Computed Mutations in a Minibinder Against TerB

The target is the tellurite resistance protein TerB from a Candidatus Melainabacteria bacterium; the chain used here may be one domain of it.

Target sequence: MGFFDKLRQSASDAKAALTTKVSQFKNSTFRDAVMGICALVASADGNVSDEEKQAIGSLITSLDALKCFAPADLIAKFNEYCDAISKDKTFGPITVYSIVGKIKGKGEQPDVALQVALAIANADGNFDDKEKARVKEICRTLGVDATTYVS

Starting binder sequence: SSIFDLIMEELARIRRLFREGGPAERREAMRRFRLLMKDMPIIAPDPPREIPREIRRLRRELERAAQ

The two are predicted to dock like this:
């Protein structure tokens, strides 16, 4: 059973465990990495529309796992990274990948950050081929086995 | 696009900006190159051989202009 199946079916225990782990990593580097992953996934098909930013922003502010962070800070970072990617199609993503990569090798932080970000970005439960490819590149940056998250 | 494709595209842009631009564009090319080199160990610690080769070519060009 994959991460998304577990999240959908087993609800409260899995989400509570994720919330506990995120509170243990409460720092700006982890926060920024999570928002960077969200921006990279959201932009996989092209620029993120204002409507999509608003919808994802609502998910960011309502997710219990992120309640230890100020919602305004989370939204500001997410929008900053989306804007960076749209302004500069090569260096924008490169910069955001570098921000995400700063948590590589920090114990459980890479997997926890990815799980939180994908819970936000996969609110519908579906990834298309471009989003799957983006997640694979994120996993490479984090040093995480992609088969856990995409197939 | 893969991270490696993004890096190669950025190197091409830096070269174009440097070769075809005026003084402001050359300063921007140098800034972009410095920033990319800082990010390289994080995003591509063991890149395909064409990337280091292109980096060496571009660095030589930028250093020659600085003399």
């Amino acid at each position: 059973m994959g991460f998304f199946d577990k999240l959908r079916q087993s609800a409260s225990d899995a989400k509570a465990a994720l919330t506990t782990k995120v509170s243990q990593f409460k720092n700006s580097t982890f926060r920024d990495a999570v928002m960077g992953i969200c921006a990279l996934v959201a932009s996989a098909d092209g620029n993120v529309s204002d409507e999509e930013k608003q919808a994802i922003g609502s998910l960011i502010t309502s997710l219990d796992a992120l309640k230890c962070f100020a919602p305004a800070d989370l939204i500001a970072k997410f929008n900053e990274y989306c804007d960076a990617i749209s302004k500069d199609k090569t260096f924008g993503p490169i910069t955001v990948y570098s921000i995400v990569g700063k948590i590589k090798g920090k114990g459980e932080q890479p997997d926890v950050a990815l799980q939180v970000a994908l819970a936000i970005a996969n609110a519908d439960g579906n990834f298309d081929d471009k989003e799957k490819a983006r997640v694979k590149e994120i996993c490479r940056t984090l040093g995480v086995d992609a088969t856990t998250y995409v197939s | 696009s893969s991270i490696f494709d993004l890096i190669m595209e950025e190197l091409a842009r830096i070269r174009r900006l440097f070769r075809e631009g005026g003084p402001a564009e050359r300063r921007e090319a140098m800034r972009r190159f410095r920033l990319l080199m800082k990010d390289m160990p994080i995003i591509a610690p063991d890149p395909p051989r064409e990337i280091p080769r292109e980096i060496r070519r571009l660095r030589r060009e930028l250093e020659r202009a600085a003399q």

Both the structures and the effects described below are computed: each complex is predicted, then judged at its binding interface, and nothing has been measured.

1. The first mutant carries p.Arg57Glu, a charge reversal on the binder's third helix. In the parent, Arg57 has no steady contact with the target. The mutation is expected to make no real difference, and the parent is kept. Glu57 likewise finds no steady partner, so the swap probably matters little because it happens away from the interface.

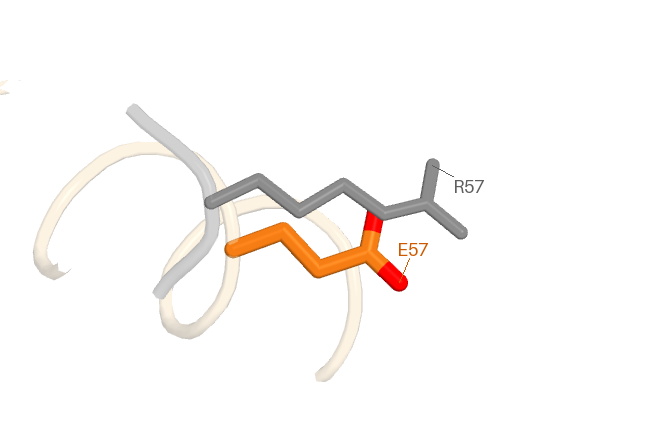
Close-up of p.Arg57Glu, with the old side chain in gray and the new one in orange; no target residue, which would be blue, is close enough to be drawn. Only one of the repeated predictions is pictured each time, with dashes for its possible hydrogen bonds; the discussion ignores those that don't recur across predictions.

2. The next mutation, p.Leu6Tyr, falls on the first helix, where the parent's Leu6 rests against target Ile94. It is expected to be neutral, and Leu6 stays. Tyr6 reaches more of the target, touching Pro93, Ile94 and Tyr97 and hydrogen-bonding to Arg134, while binder Ile3 gains Ile94 but loses Glu137. The added contacts may be offset by costs that the contacts do not show.

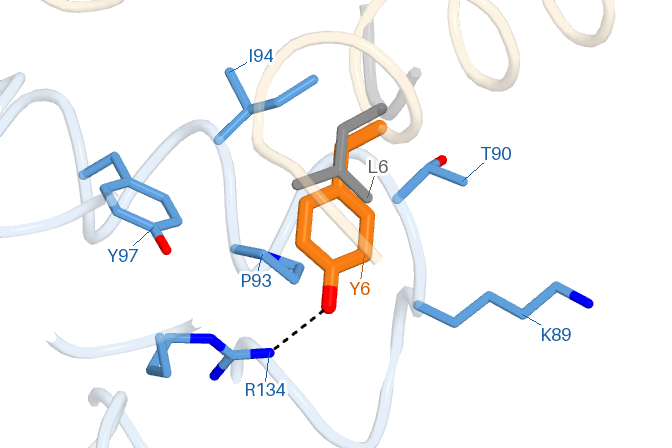
Close-up of p.Leu6Tyr beside target residues Lys89, Thr90, Pro93, Ile94, Tyr97 and Arg134.

3. In p.Met40Ile, a flexible hydrophobic side chain on the second helix gives way to a branched one. Met40 makes no steady target contact. The mutation is expected to help, and it is carried forward into the parent. Ile40 does not touch the target either, but binder Leu6 now also meets Tyr97, and Asp39 meets Ile94. The benefit may be indirect, though the contacts do not establish how it arises.

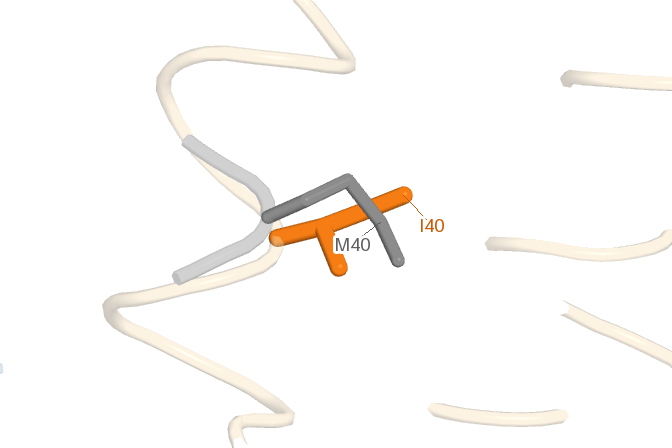
Close-up of p.Met40Ile, with no target residue close enough to be drawn.

4. The mutation p.Asp39Glu keeps the negative charge but lengthens the side chain. On the second helix, the parent's Asp39 lies against target Ile94 and Ser98 and hydrogen-bonds to Ser98. Lengthening it is expected to hurt badly, so Asp39 remains. Glu39 is modelled with the very same contacts, which therefore do not explain the loss; the extra length may simply suit this spot less well.

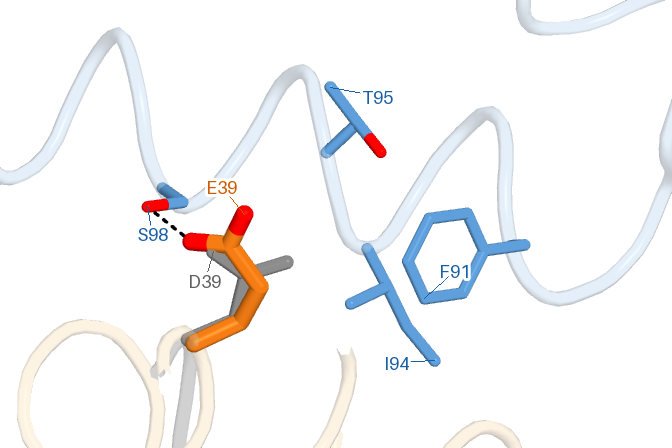
Close-up of p.Asp39Glu beside target residues Phe91, Ile94, Thr95 and Ser98.

5. Further along the second helix, p.Ile42Glu replaces a hydrophobic residue with a charged one. Ile42 sits against target Ser98 and Gly101. This mutant, too, is expected to fare far worse than the parent, which is retained. The binder is no longer placed with confidence, so no contacts can be assigned to Glu42. A likely reason is the cost of burying a charge where a hydrophobic side chain sat.

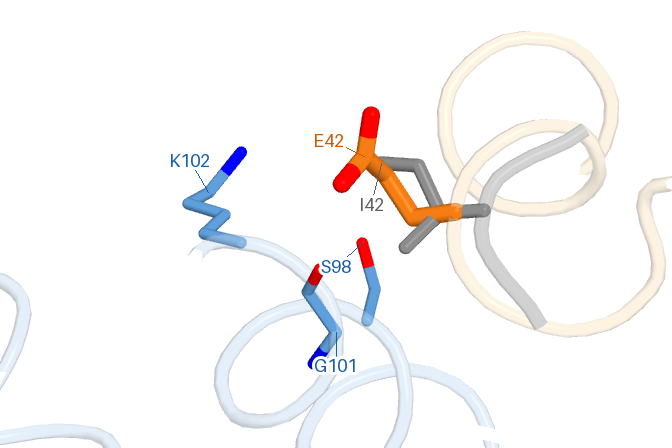
Close-up of p.Ile42Glu beside target residues Ser98, Gly101 and Lys102.

6. A smaller change follows on the first helix: p.Ile7Val trims a residue that only grazes target Ile94. Even so, it is expected to hurt, and Ile7 is kept. Val7 makes the same marginal contact, and neighbouring Leu6 picks up Thr90. The target contacts do not account for the decline; lost hydrophobic bulk is one possible cause.

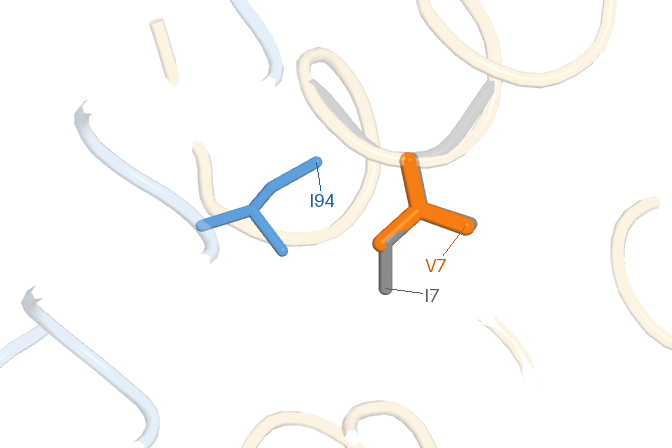
Close-up of p.Ile7Val beside target residue Ile94.

7. Position 6 is then shortened by p.Leu6Val. In the current parent, Leu6 touches target Ile94 and Tyr97. The mutation is expected to hurt severely, leaving the parent unchanged. The prediction does not settle on a dependable placement, so Val6 has no contacts to interpret. The smaller side chain may fill this hydrophobic site less completely.

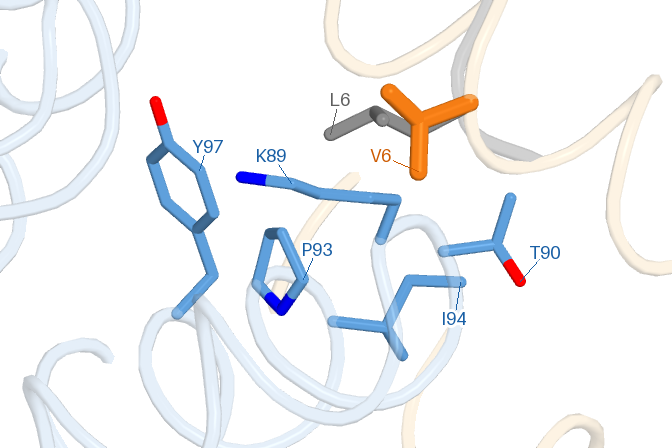
Close-up of p.Leu6Val beside target residues Lys89, Thr90, Pro93, Ile94 and Tyr97.

8. The same leucine, with the same contacts to Ile94 and Tyr97, is exchanged for an aromatic ring in p.Leu6Phe. This is again expected to hurt severely, and Leu6 stays. Confidence in the binder's placement is lost here as well. Aromaticity alone cannot be blamed, since Tyr6 was neutral in the earlier parent; the contacts leave the difference unexplained.

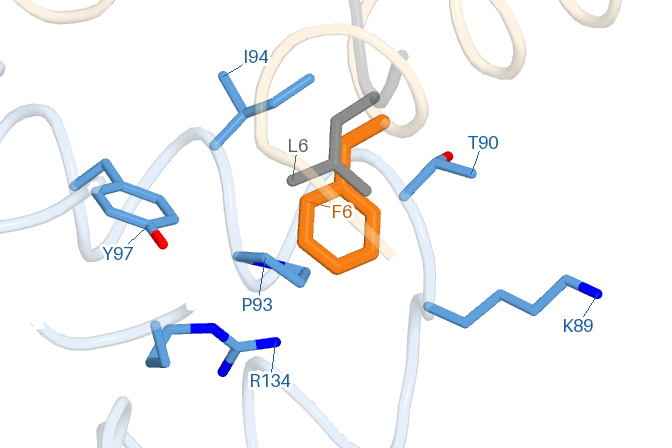
Close-up of p.Leu6Phe beside target residues Lys89, Thr90, Pro93, Ile94, Tyr97 and Arg134.

9. Near the start of the first helix, p.Phe4Val removes an aromatic ring that lies against target Arg140. The mutant is expected to do far worse, and the parent stands. Val4 has no steady target contact, and the whole binder shifts in its predicted position. The smaller side chain probably cannot replace the bulk of phenylalanine.

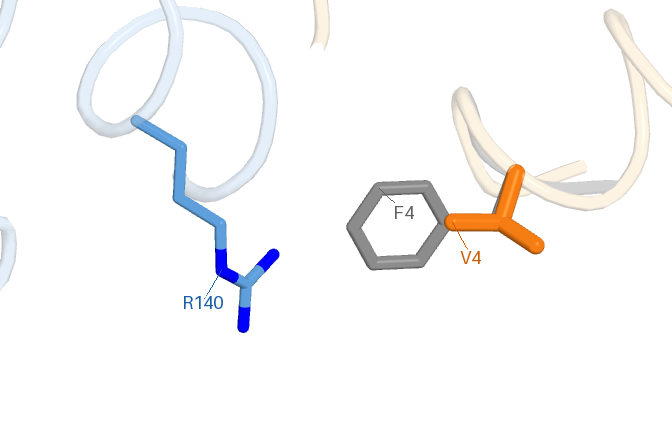
Close-up of p.Phe4Val beside target residue Arg140.

10. The mutation p.Ala44Met enlarges a small residue in the loop after the second helix. Ala44 has no steady contact with the target. The change is expected to help, so Met44 joins Ile40 in the parent. Met44 gains no steady target contact either. Its larger hydrophobic side chain may act within the binder, but the contacts do not show this.

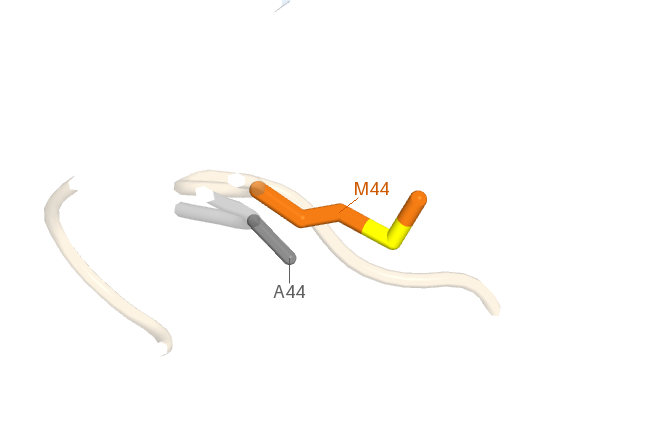
Close-up of p.Ala44Met, with no target residue close enough to be drawn.

11. In p.Ile43Asn, a polar amide replaces a hydrophobic residue at the end of the second helix. The parent's Ile43 touches target Ile94, Tyr97 and Ser98. The mutation is expected to hurt badly, and Ile43 is retained. With Asn43 the binder has no reliable predicted placement. Asparagine is probably too polar for a site lined largely by Ile94 and Tyr97.

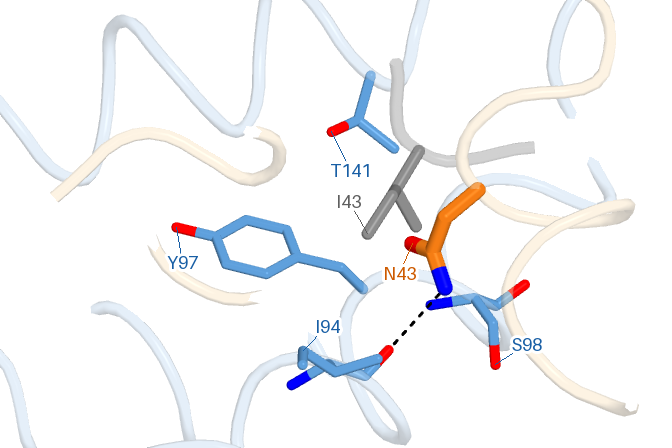
Close-up of p.Ile43Asn beside target residues Ile94, Tyr97, Ser98 and Thr141.

12. On the first helix, p.Glu10Ala removes a charge and most of a side chain. Glu10 hydrogen-bonds to target Thr90 and touches Phe91 and Ile94, but it also lies close to Asp88, which is negative as well. The mutation is expected to help greatly, and Ala10 enters the parent. Ala10 keeps only Phe91, which binder Arg13 and Ile14 now also reach while Leu35 lets go of it. Relief from the repulsion between like charges probably outweighs the lost contacts.

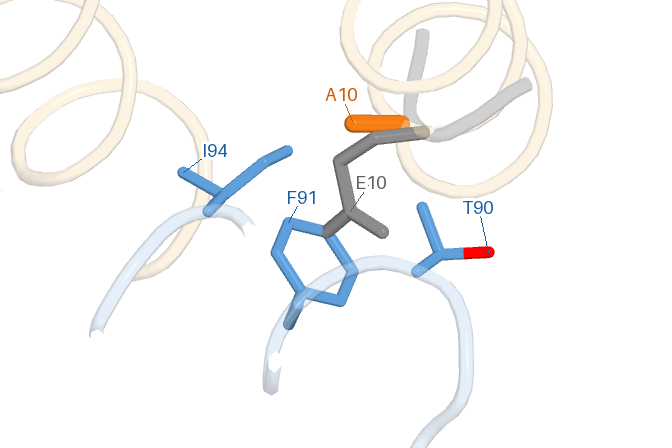
Close-up of p.Glu10Ala beside target residues Thr90, Phe91 and Ile94.

13. The loop position is revisited with p.Met44Asp, which puts a negative charge where Met44 just brushes target Arg140. It is expected to leave binding about level, so Met44 stays. Asp44 forms a salt bridge with Arg140, and the backbone of binder Asp46 adds a hydrogen bond to the same residue. The new attraction may be balanced by the loss of methionine's hydrophobic bulk.

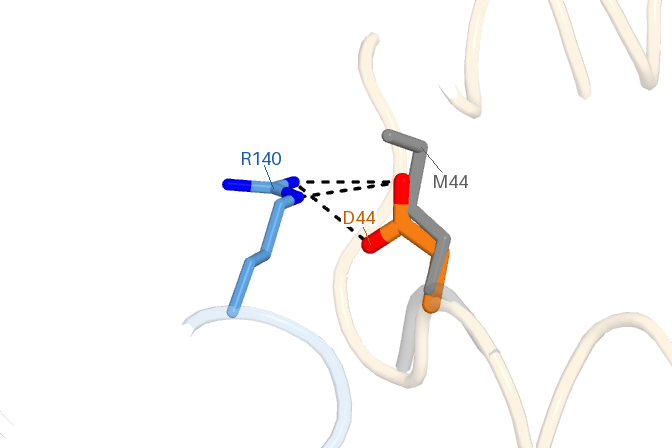
Close-up of p.Met44Asp beside target residue Arg140.

14. The mutation p.Leu6Ala cuts the side chain at position 6 to a stub. In this parent, Leu6 touches target Thr90, Pro93, Ile94 and Tyr97. The mutant is expected to be worse, and the leucine is kept. Ala6 retains only Ile94. Binder Ile3 and Ile7 gain contacts nearby, but Asp39 loses its hydrogen bond to Ser98. The likeliest reason is lost hydrophobic surface.

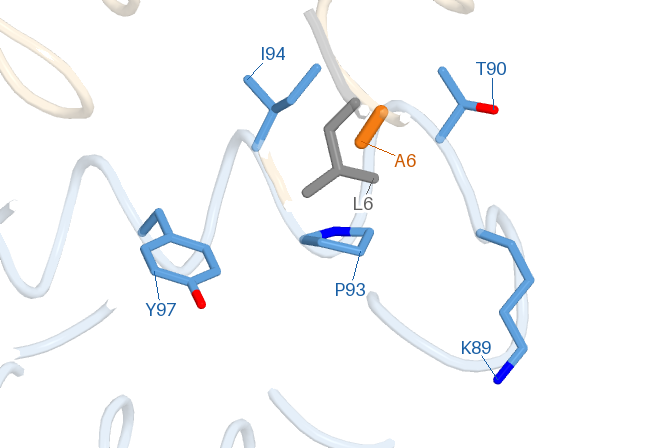
Close-up of p.Leu6Ala beside target residues Lys89, Thr90, Pro93, Ile94 and Tyr97.

15. Position 39 is tested again with p.Asp39Phe, exchanging a small acid for a large aromatic ring. Asp39 still touches target Ile94 and Ser98 and hydrogen-bonds to Ser98. The mutation is expected to hurt badly, and the parent keeps its aspartate. Phe39 covers more of the target, meeting Phe91, Ile94, Thr95 and Ser98, but it cannot form the side-chain hydrogen bond. Its greater size may also be unwelcome, as with Glu39.

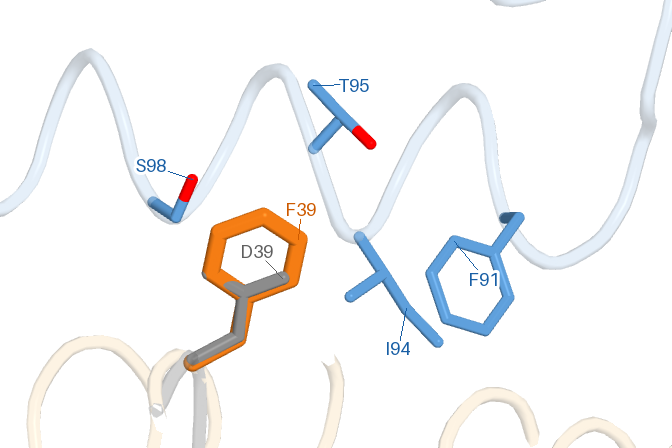
Close-up of p.Asp39Phe beside target residues Phe91, Ile94, Thr95 and Ser98.

16. With p.Leu6Met, one hydrophobic side chain replaces another of similar size. Leu6 begins with target Thr90, Pro93, Ile94 and Tyr97. The mutation is expected to hurt, so Leu6 is retained. Met6 holds on to all but Thr90. Its greater flexibility may make it a poorer fit, although the contacts change little.

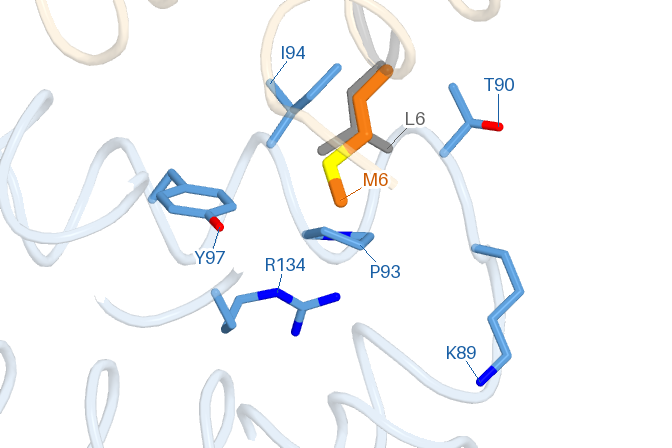
Close-up of p.Leu6Met beside target residues Lys89, Thr90, Pro93, Ile94, Tyr97 and Arg134.

17. At the binder's N-terminal end, p.Ser2Tyr enlarges a loop residue that scarcely meets target Glu137. The mutant is expected to be worse than the parent, which is kept. Tyr2 now contacts Tyr97 and Arg134, but the backbone hydrogen bond from binder Ile3 to Glu137 disappears. That loss may outweigh the new contacts.

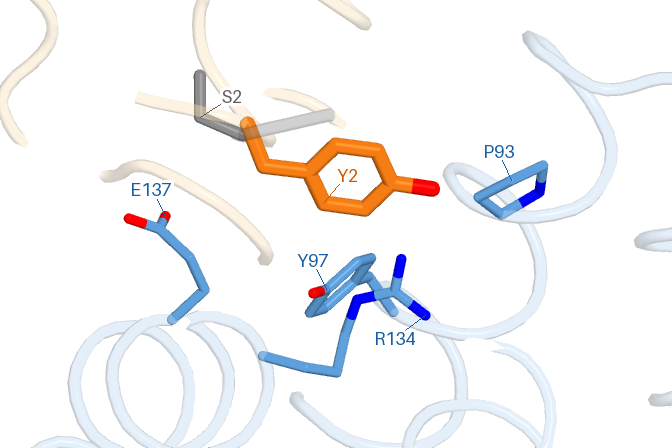
Close-up of p.Ser2Tyr beside target residues Pro93, Tyr97, Arg134 and Glu137.

18. The mutation p.Glu9Phe swaps a charged residue on the first helix for an aromatic one. Glu9 lies against target Thr90. The change is expected to be neutral, and Glu9 remains. Phe9 only skims Thr90, so its added hydrophobic surface finds little to cover, which may be why it brings no gain.

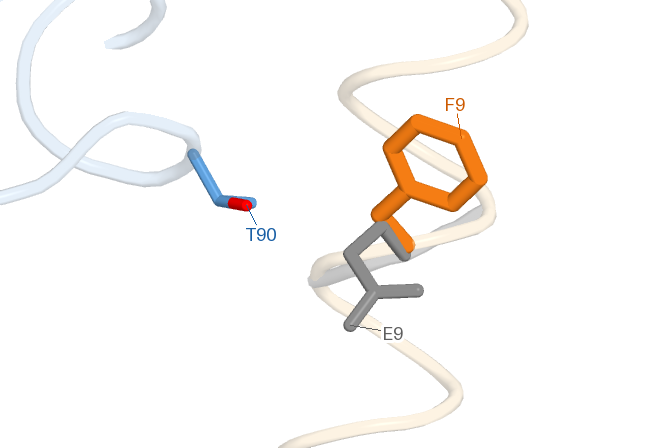
Close-up of p.Glu9Phe beside target residue Thr90.

The best design overall is therefore the parent carrying p.Met40Ile, p.Ala44Met and p.Glu10Ala, and it is predicted to be far better than the starting binder.

Final binder sequence: SSIFDLIMEALARIRRLFREGGPAERREAMRRFRLLMKDIPIIMPDPPREIPREIRRLRRELERAAQ

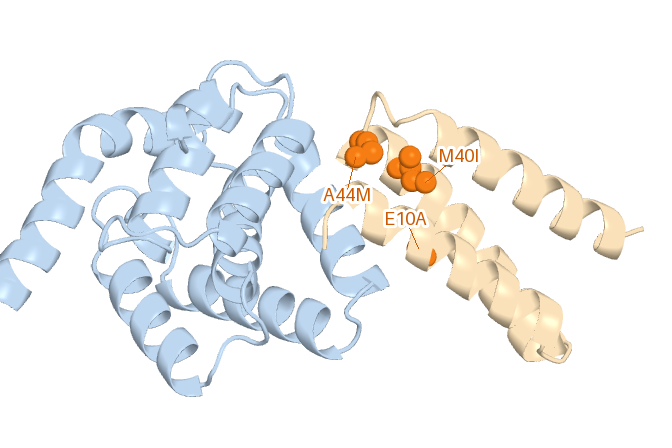
The whole final complex, with the target in pale blue, the binder in pale orange and the side chains that differ from the start as orange spheres.

The predictions favor a binder that covers the target's hydrophobic patch around Phe91, Pro93, Ile94 and Tyr97 with well-fitted hydrophobic side chains. Leucine is the safest choice at position 6: valine, phenylalanine, alanine and methionine are all expected to hurt, while tyrosine is neutral in the one, earlier parent where it was tried. Isoleucine is favored at positions 42 and 43, where the charged or polar replacement tested is expected to be costly, and phenylalanine is favored over valine at position 4. Beside Ser98, position 39 favors aspartate over both longer glutamate and bulky phenylalanine. Near Asp88, a binder is expected to do better without a negative charge at position 10, whereas the positive Arg13 can pair with that aspartate. Isoleucine at position 40 and methionine at position 44 are also favored, for reasons the contacts leave open. Finally, extra contacts alone are a poor guide: Tyr2 and Phe39 both gain them and are still expected to hurt.